# A Nanobody at the Strand Edge of a Bacterial DUF1257 Protein

A glutamate stands out from an otherwise largely hydrophobic stretch of β-strand in this target, a bacterial DUF1257 domain-containing protein, with a helix running alongside. The binder is a nanobody (VHH) of 122 residues. All structures and binding effects described here are model predictions, and experiments might show something different.

Target sequence: MSHFTRVQTVIRDQILLEDTLRQLHHRYQAGERVPIRGYQGNTEYGQVVIDTGSQYDIGFQRQPDATFALCADWWGVRGNTTLREESFAQELNRTYAHLAVKQQVLEQGLIIEEERVLENGEIEILVCERF

Starting nanobody: QVQLQESGGGLVQAGGSLRLSCAASGNLFGLTIMGWYRQAPGKEREFVASITTGGSINYADSVKGRFTISRDNAKNTVYLQMNSLKPEDTAVYYCAVDNLFYLGVRVRYRYWGQGTQVTVSS

The two are predicted to dock like this:
């Protein structure tokens, strides 16, 4: 009856995760124990939860190793939205990595000279030392 | 840490030739883009030419047919042969090298040389 799956991610920084979701135009809630809705009222709980516009949510659960796990009833999400697990995860990971690299570059005092999207959809960043 | 040393600049009459060299040392990756840029007084730095480890070359339109870029991968050295020089080629020429790597996105980490003066007199 419950089709919740839990998939490990490399995401550790909740602020960057939330920035990632905002950049991808996802509506979400953040808190200590936010419900993640599934099939027939089955419910999990997490710290960041996407509202898909359906009765099925996509959530992020902080794990003991300080990463977030992706938790969703993908049967319900697939049947009730345009979201698909593989493409969602790929876009999430790409955008998160992009923001993480930019934050790291700026924290090191480096300059981002250019940013562009390549023909294959990958992002390229040109960085140099400030001086 | 990558260090760049340009050489070969100087004063030359219009129509003459110069050859610039730039030797790179330090922590270079296996795949790089090496190139030349120039900055005339009161203007922004502009692209001149680039060449990848694999030999792919690009030129600015203003220098096509007159300038030739080449590199020696074993010496980590890039060259710019400048022929048919014009007064408007007068500038400080900067070498640049980009280390290429992947951290979830493609990164071009650019290092700059100190520059070498090229002056083309009428």
């Amino acid at each position: 009856m419950s089709h919740f799956t839990r998939v490990q991610t490399v995401i550790r920084d909740q602020i960057l995760l939330e920035d990632t979701l905002r950049q991808l135009h996802h509506r979400y809630q953040a808190g200590e124990r936010v419900p993640i809705r599934g099939y027939q009222g089955n419910t999990e709980y997490g710290q960041v939860v996407i509202d898909t516009g359906s009765q099925y949510d996509i959530g992020f659960q902080r794990q003991p190793d300080a990463t977030f796990a992706l938790c969703a009833d993908w049967w319900g999400v697939r049947g009730n939205t345009t979201l698909r697990e593989e493409s969602f995860a790929q876009e999430l990971n790409r955008t998160y990595a992009h923001l993480a690299v930019k934050q790291q570059v700026l924290e090191q005092g480096l300059i981002i000279e250019e940013e562009r999207v390549l023909e294959n959809g990958e992002i390229e960043i040109l960085v140099c030392e400030r001086f | 840490q990558v260090q760049l040393q340009e050489s070969g600049g100087g004063l030359v009459q219009a129509g003459g030739s110069l050859r610039l060299s730039c030797a790179a040392s330090g922590n270079l990756f296996g795949l790089t883009i090496m190139g030349w840029y120039r900055q005339a007084p009161g203007k922004e730095r502009e692209f001149v030419a680039s060449i990848t480890t694999g030999g792919s070359i690009n030129y600015a339109d203003s220098v096509k047919g007159r300038f030739t870029i080449s590199r020696d991968n074993a010496k980590n050295t890039v060259y710019l042969q400048m022929n048919s020089l014009k007064p408007e080629d007068t500038a400080v020429y900067y070498c640049a090298v980009d280390n290429l790597f992947y951290l979830g996105v493609r990164v071009r980490y650019r290092y700059w040389g100190q520059g070498t003066q090229v002056t083309v007199s009428s």

Numbering is sequential along each chain and follows no antibody scheme. That glutamate is target Glu124. At the start, the nanobody's CDR3 loop pairs with its strand through backbone hydrogen bonds, from Arg106, Arg108 and Arg110 to target Ile123, Ile125 and Val127. Binder Leu103 and Val105 touch the helix, and Tyr109 lies on target Leu110 and Val127. Every edit is to the nanobody and is compared with the working design, the best so far.

## Step 1: Tyr109Ile

Tyr109Ile, in CDR3, is predicted to diminish binding. The tyrosine rests on target Leu110 and Val127, but with isoleucine the nanobody cannot be placed reliably. A short, branched side chain may cover this patch poorly, and the edit is dropped.

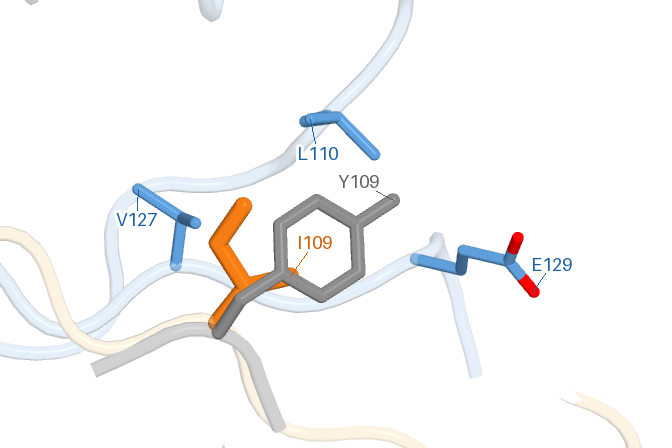
Tyr109Ile with target Leu110, Val127 and Glu129, showing the old side chain in gray, the new one in orange and target residues in blue. Each close-up shows one of several predicted models, with close polar atoms joined by dashes; the text goes by what most predictions agree on, which may be fewer bonds.

## Step 2: Val107Tyr

With Val107Tyr, the modelled interaction gets much weaker. This CDR3 valine only grazes target Ile125 and Val127, and the tyrosine variant has no dependable binding mode. Light contact need not mean spare room, and the ring may crowd the paired strands. Valine stays.

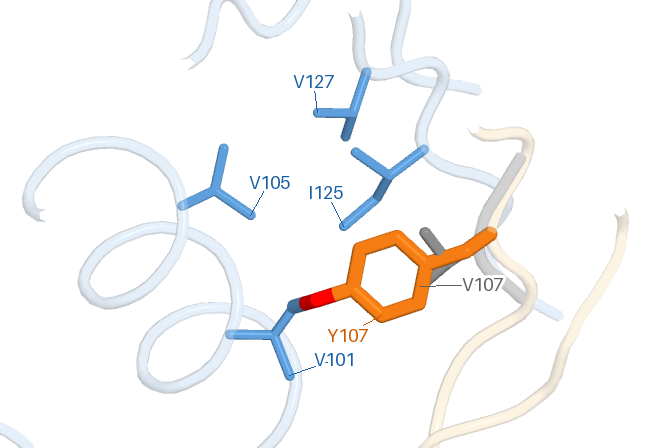
Val107Tyr with the target's Val101, Val105, Ile125 and Val127.

## Step 3: Val105Met

Val105Met is expected to reduce affinity and is not kept. Both side chains nestle between the target's helix (His98, Val101) and strand (Ile123, Ile125), so the contacts do not explain the loss. Possibly a flexible methionine costs more to hold still than a β-branched residue.

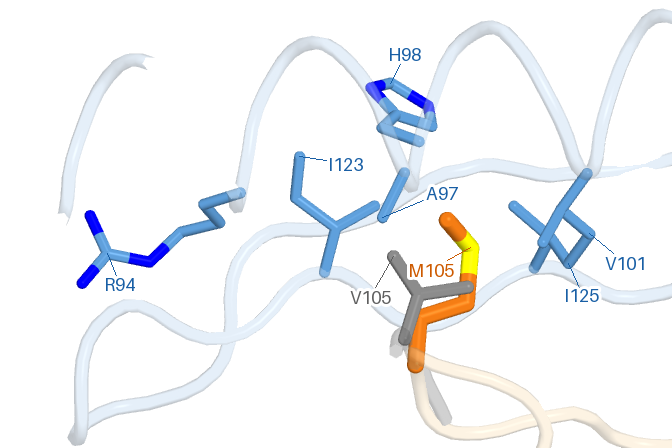
Val105Met among target Arg94, Ala97, His98, Val101, Ile123 and Ile125.

## Step 4: Arg106Leu

Arg106Leu is predicted to boost binding. Leucine gives up the salt bridge to target Glu124, yet still lies against that residue and keeps the backbone bonds to Ile123 and Ile125. Nearby, binder Tyr102 gains packing and a hydrogen bond with target Glu122. The charge at 106 seems dispensable, perhaps because binder Arg108 also pairs with Glu124. Leu106 enters the working design.

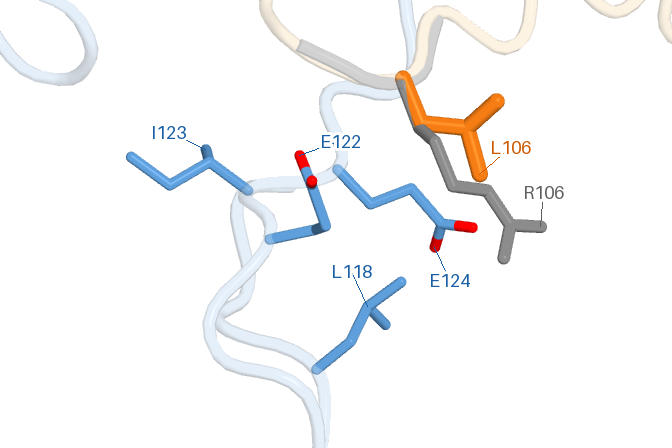
Arg106Leu beside target Leu118, Glu122, Ile123 and Glu124.

## Step 5: Tyr109Trp

Tyr109Trp is expected to hurt binding badly. In the working design, the tyrosine also forms a hydrogen bond with target Glu129. Tryptophan still covers Leu110 and Val127 but loses that bond, which suggests that hydrophobic contact is only part of this position's job. Tyrosine is retained.

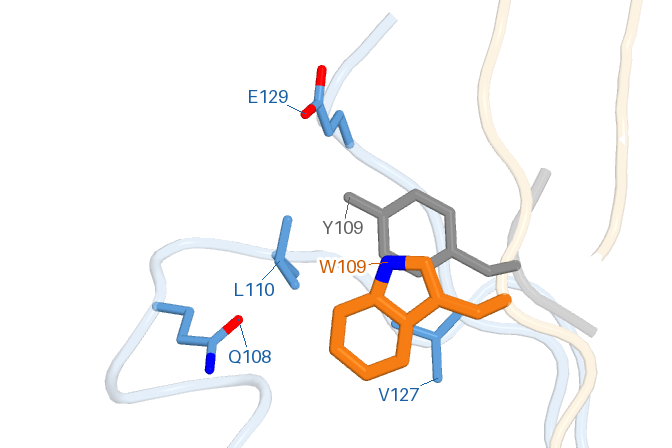
Tyr109Trp with target Gln108, Leu110, Val127 and Glu129.

## Step 6: Thr32Ile, Asn99Leu and Leu106Arg

With Thr32Ile, Asn99Leu and Leu106Arg together, the nanobody is predicted to bind more weakly. Positions 32 (CDR1) and 99 (CDR3) have no lasting target contact before or after. Arg106 regains its salt bridge to target Glu124 and touches Leu118 and Glu122, while framework Arg45 meets target Phe131. However, binder Tyr102 leaves Glu122 and binder Val105 loses target Ile125. The result agrees with step 4, though the other edits may contribute. None is kept.

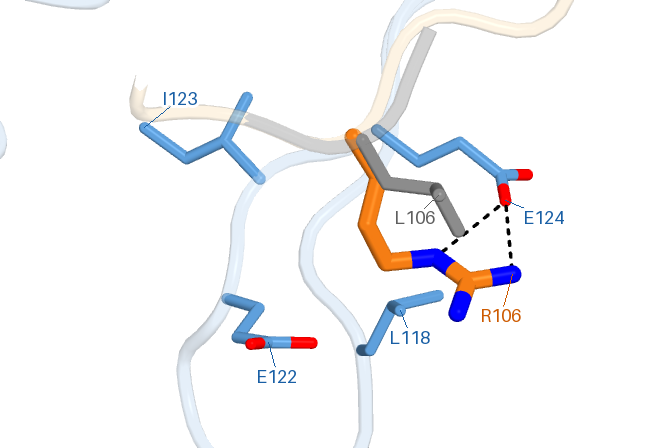
Leu106Arg with target Leu118, Glu122, Ile123 and Glu124.

## Step 7: Leu103Ile, Gly104Pro and Arg108Asp

The combination of Leu103Ile, Gly104Pro and Arg108Asp is expected to reduce affinity sharply. Beforehand, Leu103 touches target Val101, Gly104 skims Ala97 and Glu122, and Arg108 pairs with Glu124. Afterwards, no trustworthy complex emerges. Proline could distort the loop and aspartate could repel Glu124, but their effects cannot be separated. The set is discarded.

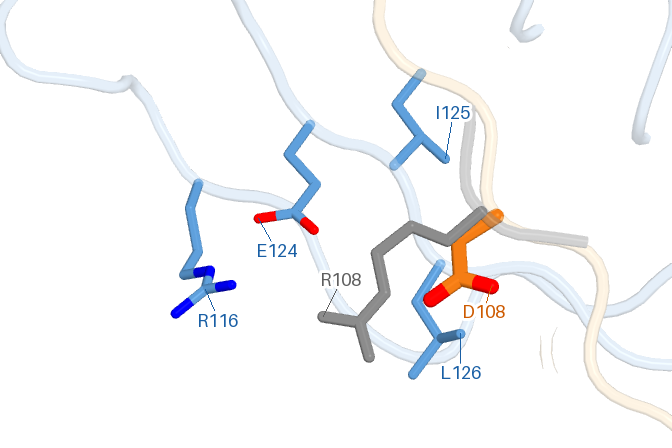
Arg108Asp near target Arg116, Glu124, Ile125 and Leu126.

## Step 8: Arg108Phe

Arg108Phe is predicted to diminish binding greatly. The arginine lies across target Glu124 and Leu126, forms a salt bridge with the former, and bonds through its backbone to Ile125 and Val127. Phenylalanine removes a like charge near target Arg116, but leaves the nanobody's position uncertain. The salt bridge probably outweighs that repulsion, and arginine stays.

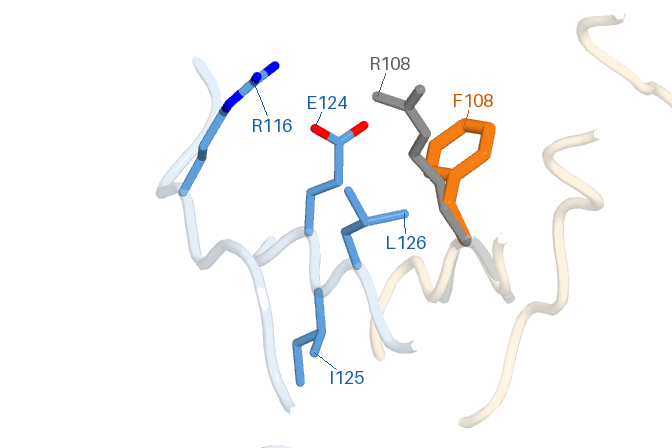
Arg108Phe with target Arg116, Glu124, Ile125 and Leu126.

## Step 9: Leu106Val, Arg108Lys and Tyr109Lys

Under Leu106Val, Arg108Lys and Tyr109Lys, the modelled interaction gets far weaker. Val106 and Lys108 reproduce their predecessors' contacts, including the salt bridge from 108 to target Glu124. Lys109 keeps Leu110 and Val127 and trades the hydrogen bond to Glu129 for a salt bridge. Binder Tyr102 loses target Glu122, but otherwise the contacts offer little explanation for so large a drop. All three edits are set aside.

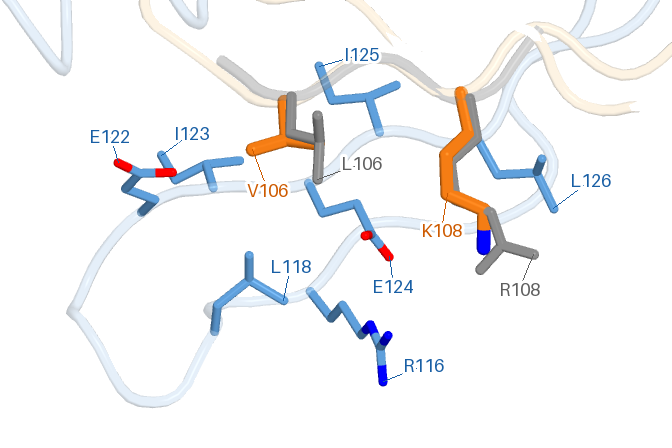
Arg108Lys and Leu106Val with target Arg116, Leu118 and the strand from Glu122 to Leu126.

## Step 10: Arg108Trp

Arg108Trp is expected to hurt binding severely, and is dropped. Arginine's contacts with target Glu124 and Leu126 give way to a complex too uncertain to interpret. Like phenylalanine, tryptophan offers a broad surface but no charge, so added bulk appears to be no substitute for the ion pair.

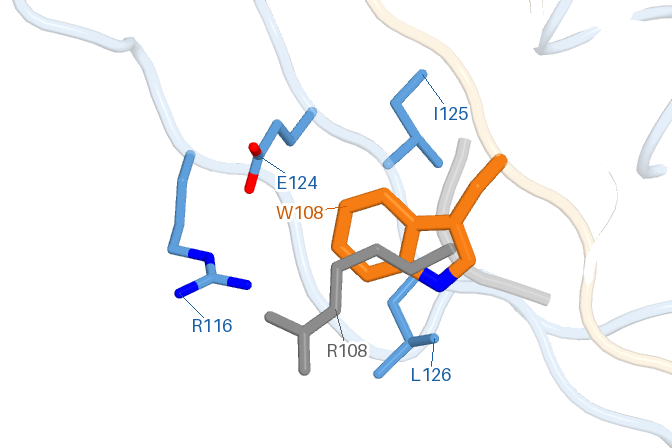
Arg108Trp beside target Arg116, Glu124, Ile125 and Leu126.

## Step 11: Asp98Val

The Asp98Val variant is predicted to bind much more weakly. This CDR3 aspartate only brushes target Leu126, and valine makes no persistent contact. Binder Arg45 and Tyr94 gain target Phe131, and Arg110 gains a salt bridge to target Glu113, so the contacts do not account for the loss. The aspartate, which stays, may help shape its own arginine-rich loop.

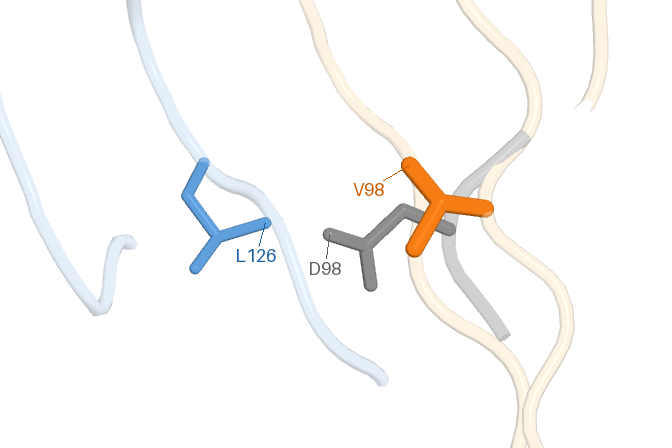
Asp98Val near target Leu126.

## Step 12: Gly104Glu

Gly104Glu is expected to reduce affinity steeply. The glycine sits lightly against target Ala97 and Glu122, and with glutamate no reliable arrangement is found. The loop may need glycine's backbone freedom, or the new side chain may crowd the helix or repel Glu122. Glycine is retained.

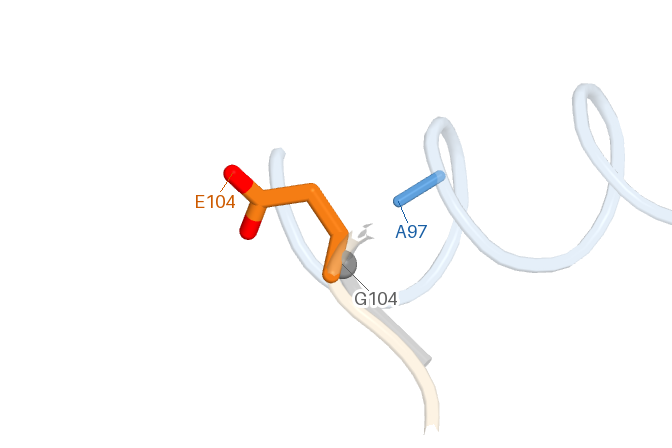
Gly104Glu next to target Ala97.

## Step 13: Val105Ile

Val105Ile is expected to enhance affinity. Isoleucine keeps valine's contacts with target His98, Val101, Ile123 and Ile125 and also reaches Ala97, while binder Tyr109 gains packing against target Glu129. Since methionine fared worse here, the likely advantage is a little extra volume on a side chain that remains β-branched. Ile105 joins Leu106 in the working design.

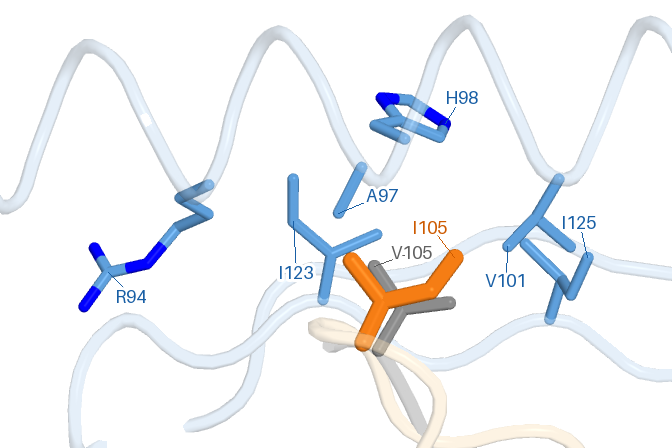
Val105Ile among target Arg94, Ala97, His98, Val101, Ile123 and Ile125.

## Step 14: Leu106Arg, Arg108Gln and Tyr109Met

Together, Leu106Arg, Arg108Gln and Tyr109Met are predicted to diminish binding heavily. Arg106 touches target Leu118 and forms a salt bridge with Glu122. Gln108 keeps the backbone bonds and Leu126 but loses Glu124, while Met109 keeps Leu110 and Val127 but loses Glu129. Binder Arg45 gains target Phe131. Losing the polar links to Glu124 and Glu129 is a plausible cause, although no edit can be singled out here. None is carried forward.

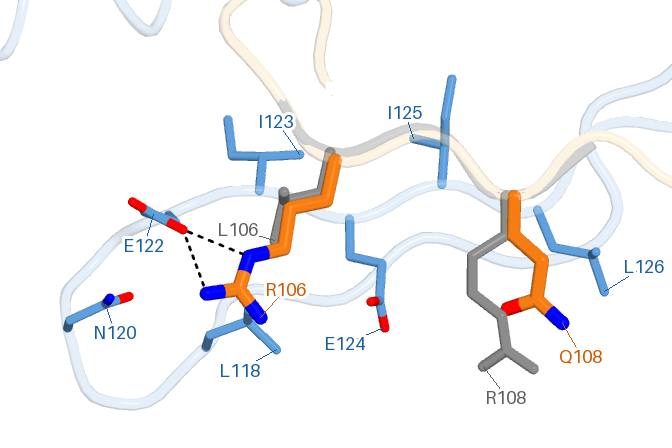
Leu106Arg and Arg108Gln with target Leu118, Asn120 and the strand from Glu122 to Leu126.

## Step 15: Phe29Glu, Thr32Ile and Tyr109Arg

With Phe29Glu, Thr32Ile and Tyr109Arg, the nanobody is predicted to bind more tightly. Neither CDR1 position holds a contact with the target, before or after. Arg109 still lies on target Leu110 and Val127 and replaces tyrosine's hydrogen bond and packing at Glu129 with a salt bridge. Binder Arg45 gains target Phe131, and Arg108 loses its packing on Glu124 while keeping the ion pair.

Arginine's long stem and charged tip plausibly suit this mixed patch. Still, the gain belongs to the trio, and Lys109 made a similar bridge in a set that fared poorly. All three edits pass into the working design.

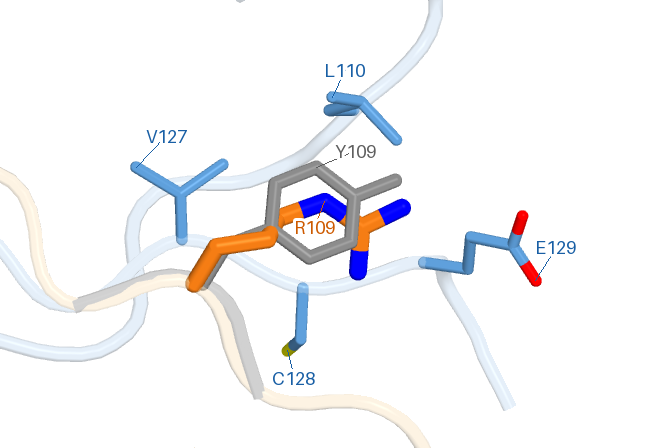
Tyr109Arg with target Leu110, Val127, Cys128 and Glu129.

## Step 16: Leu103Phe, Leu106Ile and Arg110Tyr

Leu103Phe, Leu106Ile and Arg110Tyr make the modelled interaction much weaker. The original side chains rest on target Val101, Glu124 and Leu126 respectively, and the backbone at 106 and 110 pairs with the strand. The variant has no credible docking geometry. Either new ring might fit poorly, but the cause is unresolved and the set is dropped.

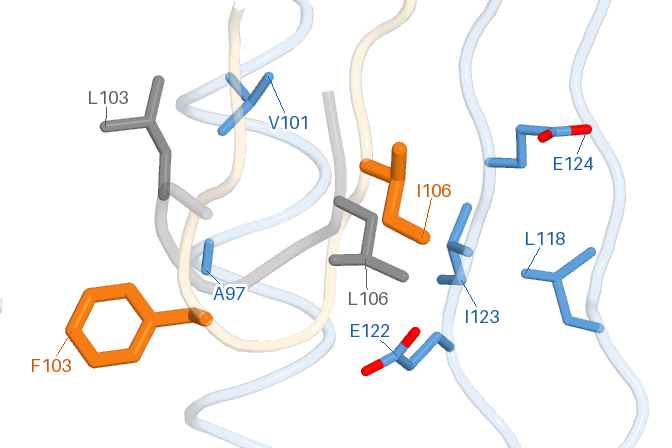
Leu106Ile and Leu103Phe with target Ala97, Val101, Leu118, Glu122, Ile123 and Glu124.

## Step 17: Arg108Gln

Arg108Gln alone is expected to reduce affinity drastically. Arginine pairs with target Glu124 and lies on Leu126, whereas the glutamine variant cannot be positioned with confidence. Even a flexible polar replacement falls short, which points again to the charge and perhaps to arginine's reach. Arg108 stays.

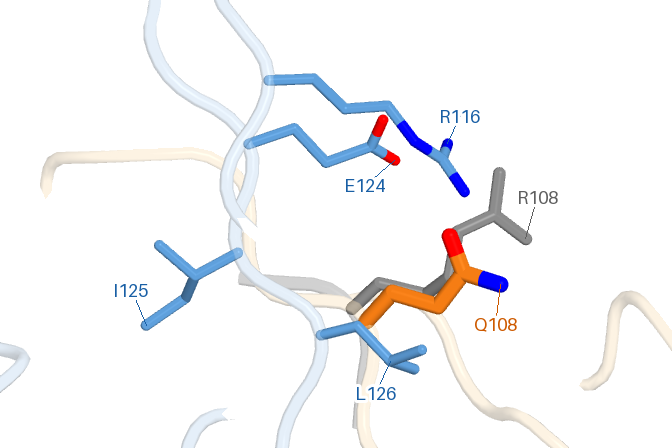
Arg108Gln with target Arg116, Glu124, Ile125 and Leu126.

## The resulting design

The best design is that of step 15, carrying Phe29Glu, Thr32Ile, Val105Ile, Arg106Leu and Tyr109Arg. It is predicted to bind far more tightly than the starting nanobody, and its interface is modelled with confidence.

Final nanobody: QVQLQESGGGLVQAGGSLRLSCAASGNLEGLIIMGWYRQAPGKEREFVASITTGGSINYADSVKGRFTISRDNAKNTVYLQMNSLKPEDTAVYYCAVDNLFYLGILVRRRYWGQGTQVTVSS

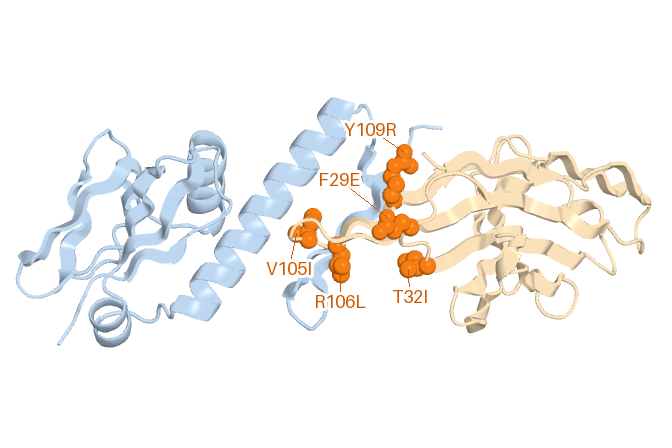
The whole final complex, with the target in pale blue, the binder in pale orange and side chains that differ from the start as orange spheres.

## What this target wants from a binder

The predictions favor a CDR3 that pairs with the target's strand, with the backbone of binder positions 106, 108 and 110 bonded to target Ile123, Ile125 and Val127. Toward the helix, they favor isoleucine at 105 over valine or methionine, with Leu103 against target Val101 and a compact valine at 107 on Ile125.

Across the strand, leucine is preferred to arginine at 106, while 108 calls for arginine paired with target Glu124. Position 109 appears to need both coverage of target Leu110 and Val127 and a polar link to Glu129, which tyrosine supplies, as does arginine in the company of the CDR1 edits. Binder Arg110 rests on target Leu126, and framework Arg45 and Trp112 rest on Phe131, though none of these was edited alone.

The predictions argue against a neutral residue at 108, a large ring at 107, isoleucine or tryptophan at 109, glutamate in place of Gly104 and valine in place of Asp98. Several of these positions hardly touch the target, so sparse contact is no sign that a residue is free to change.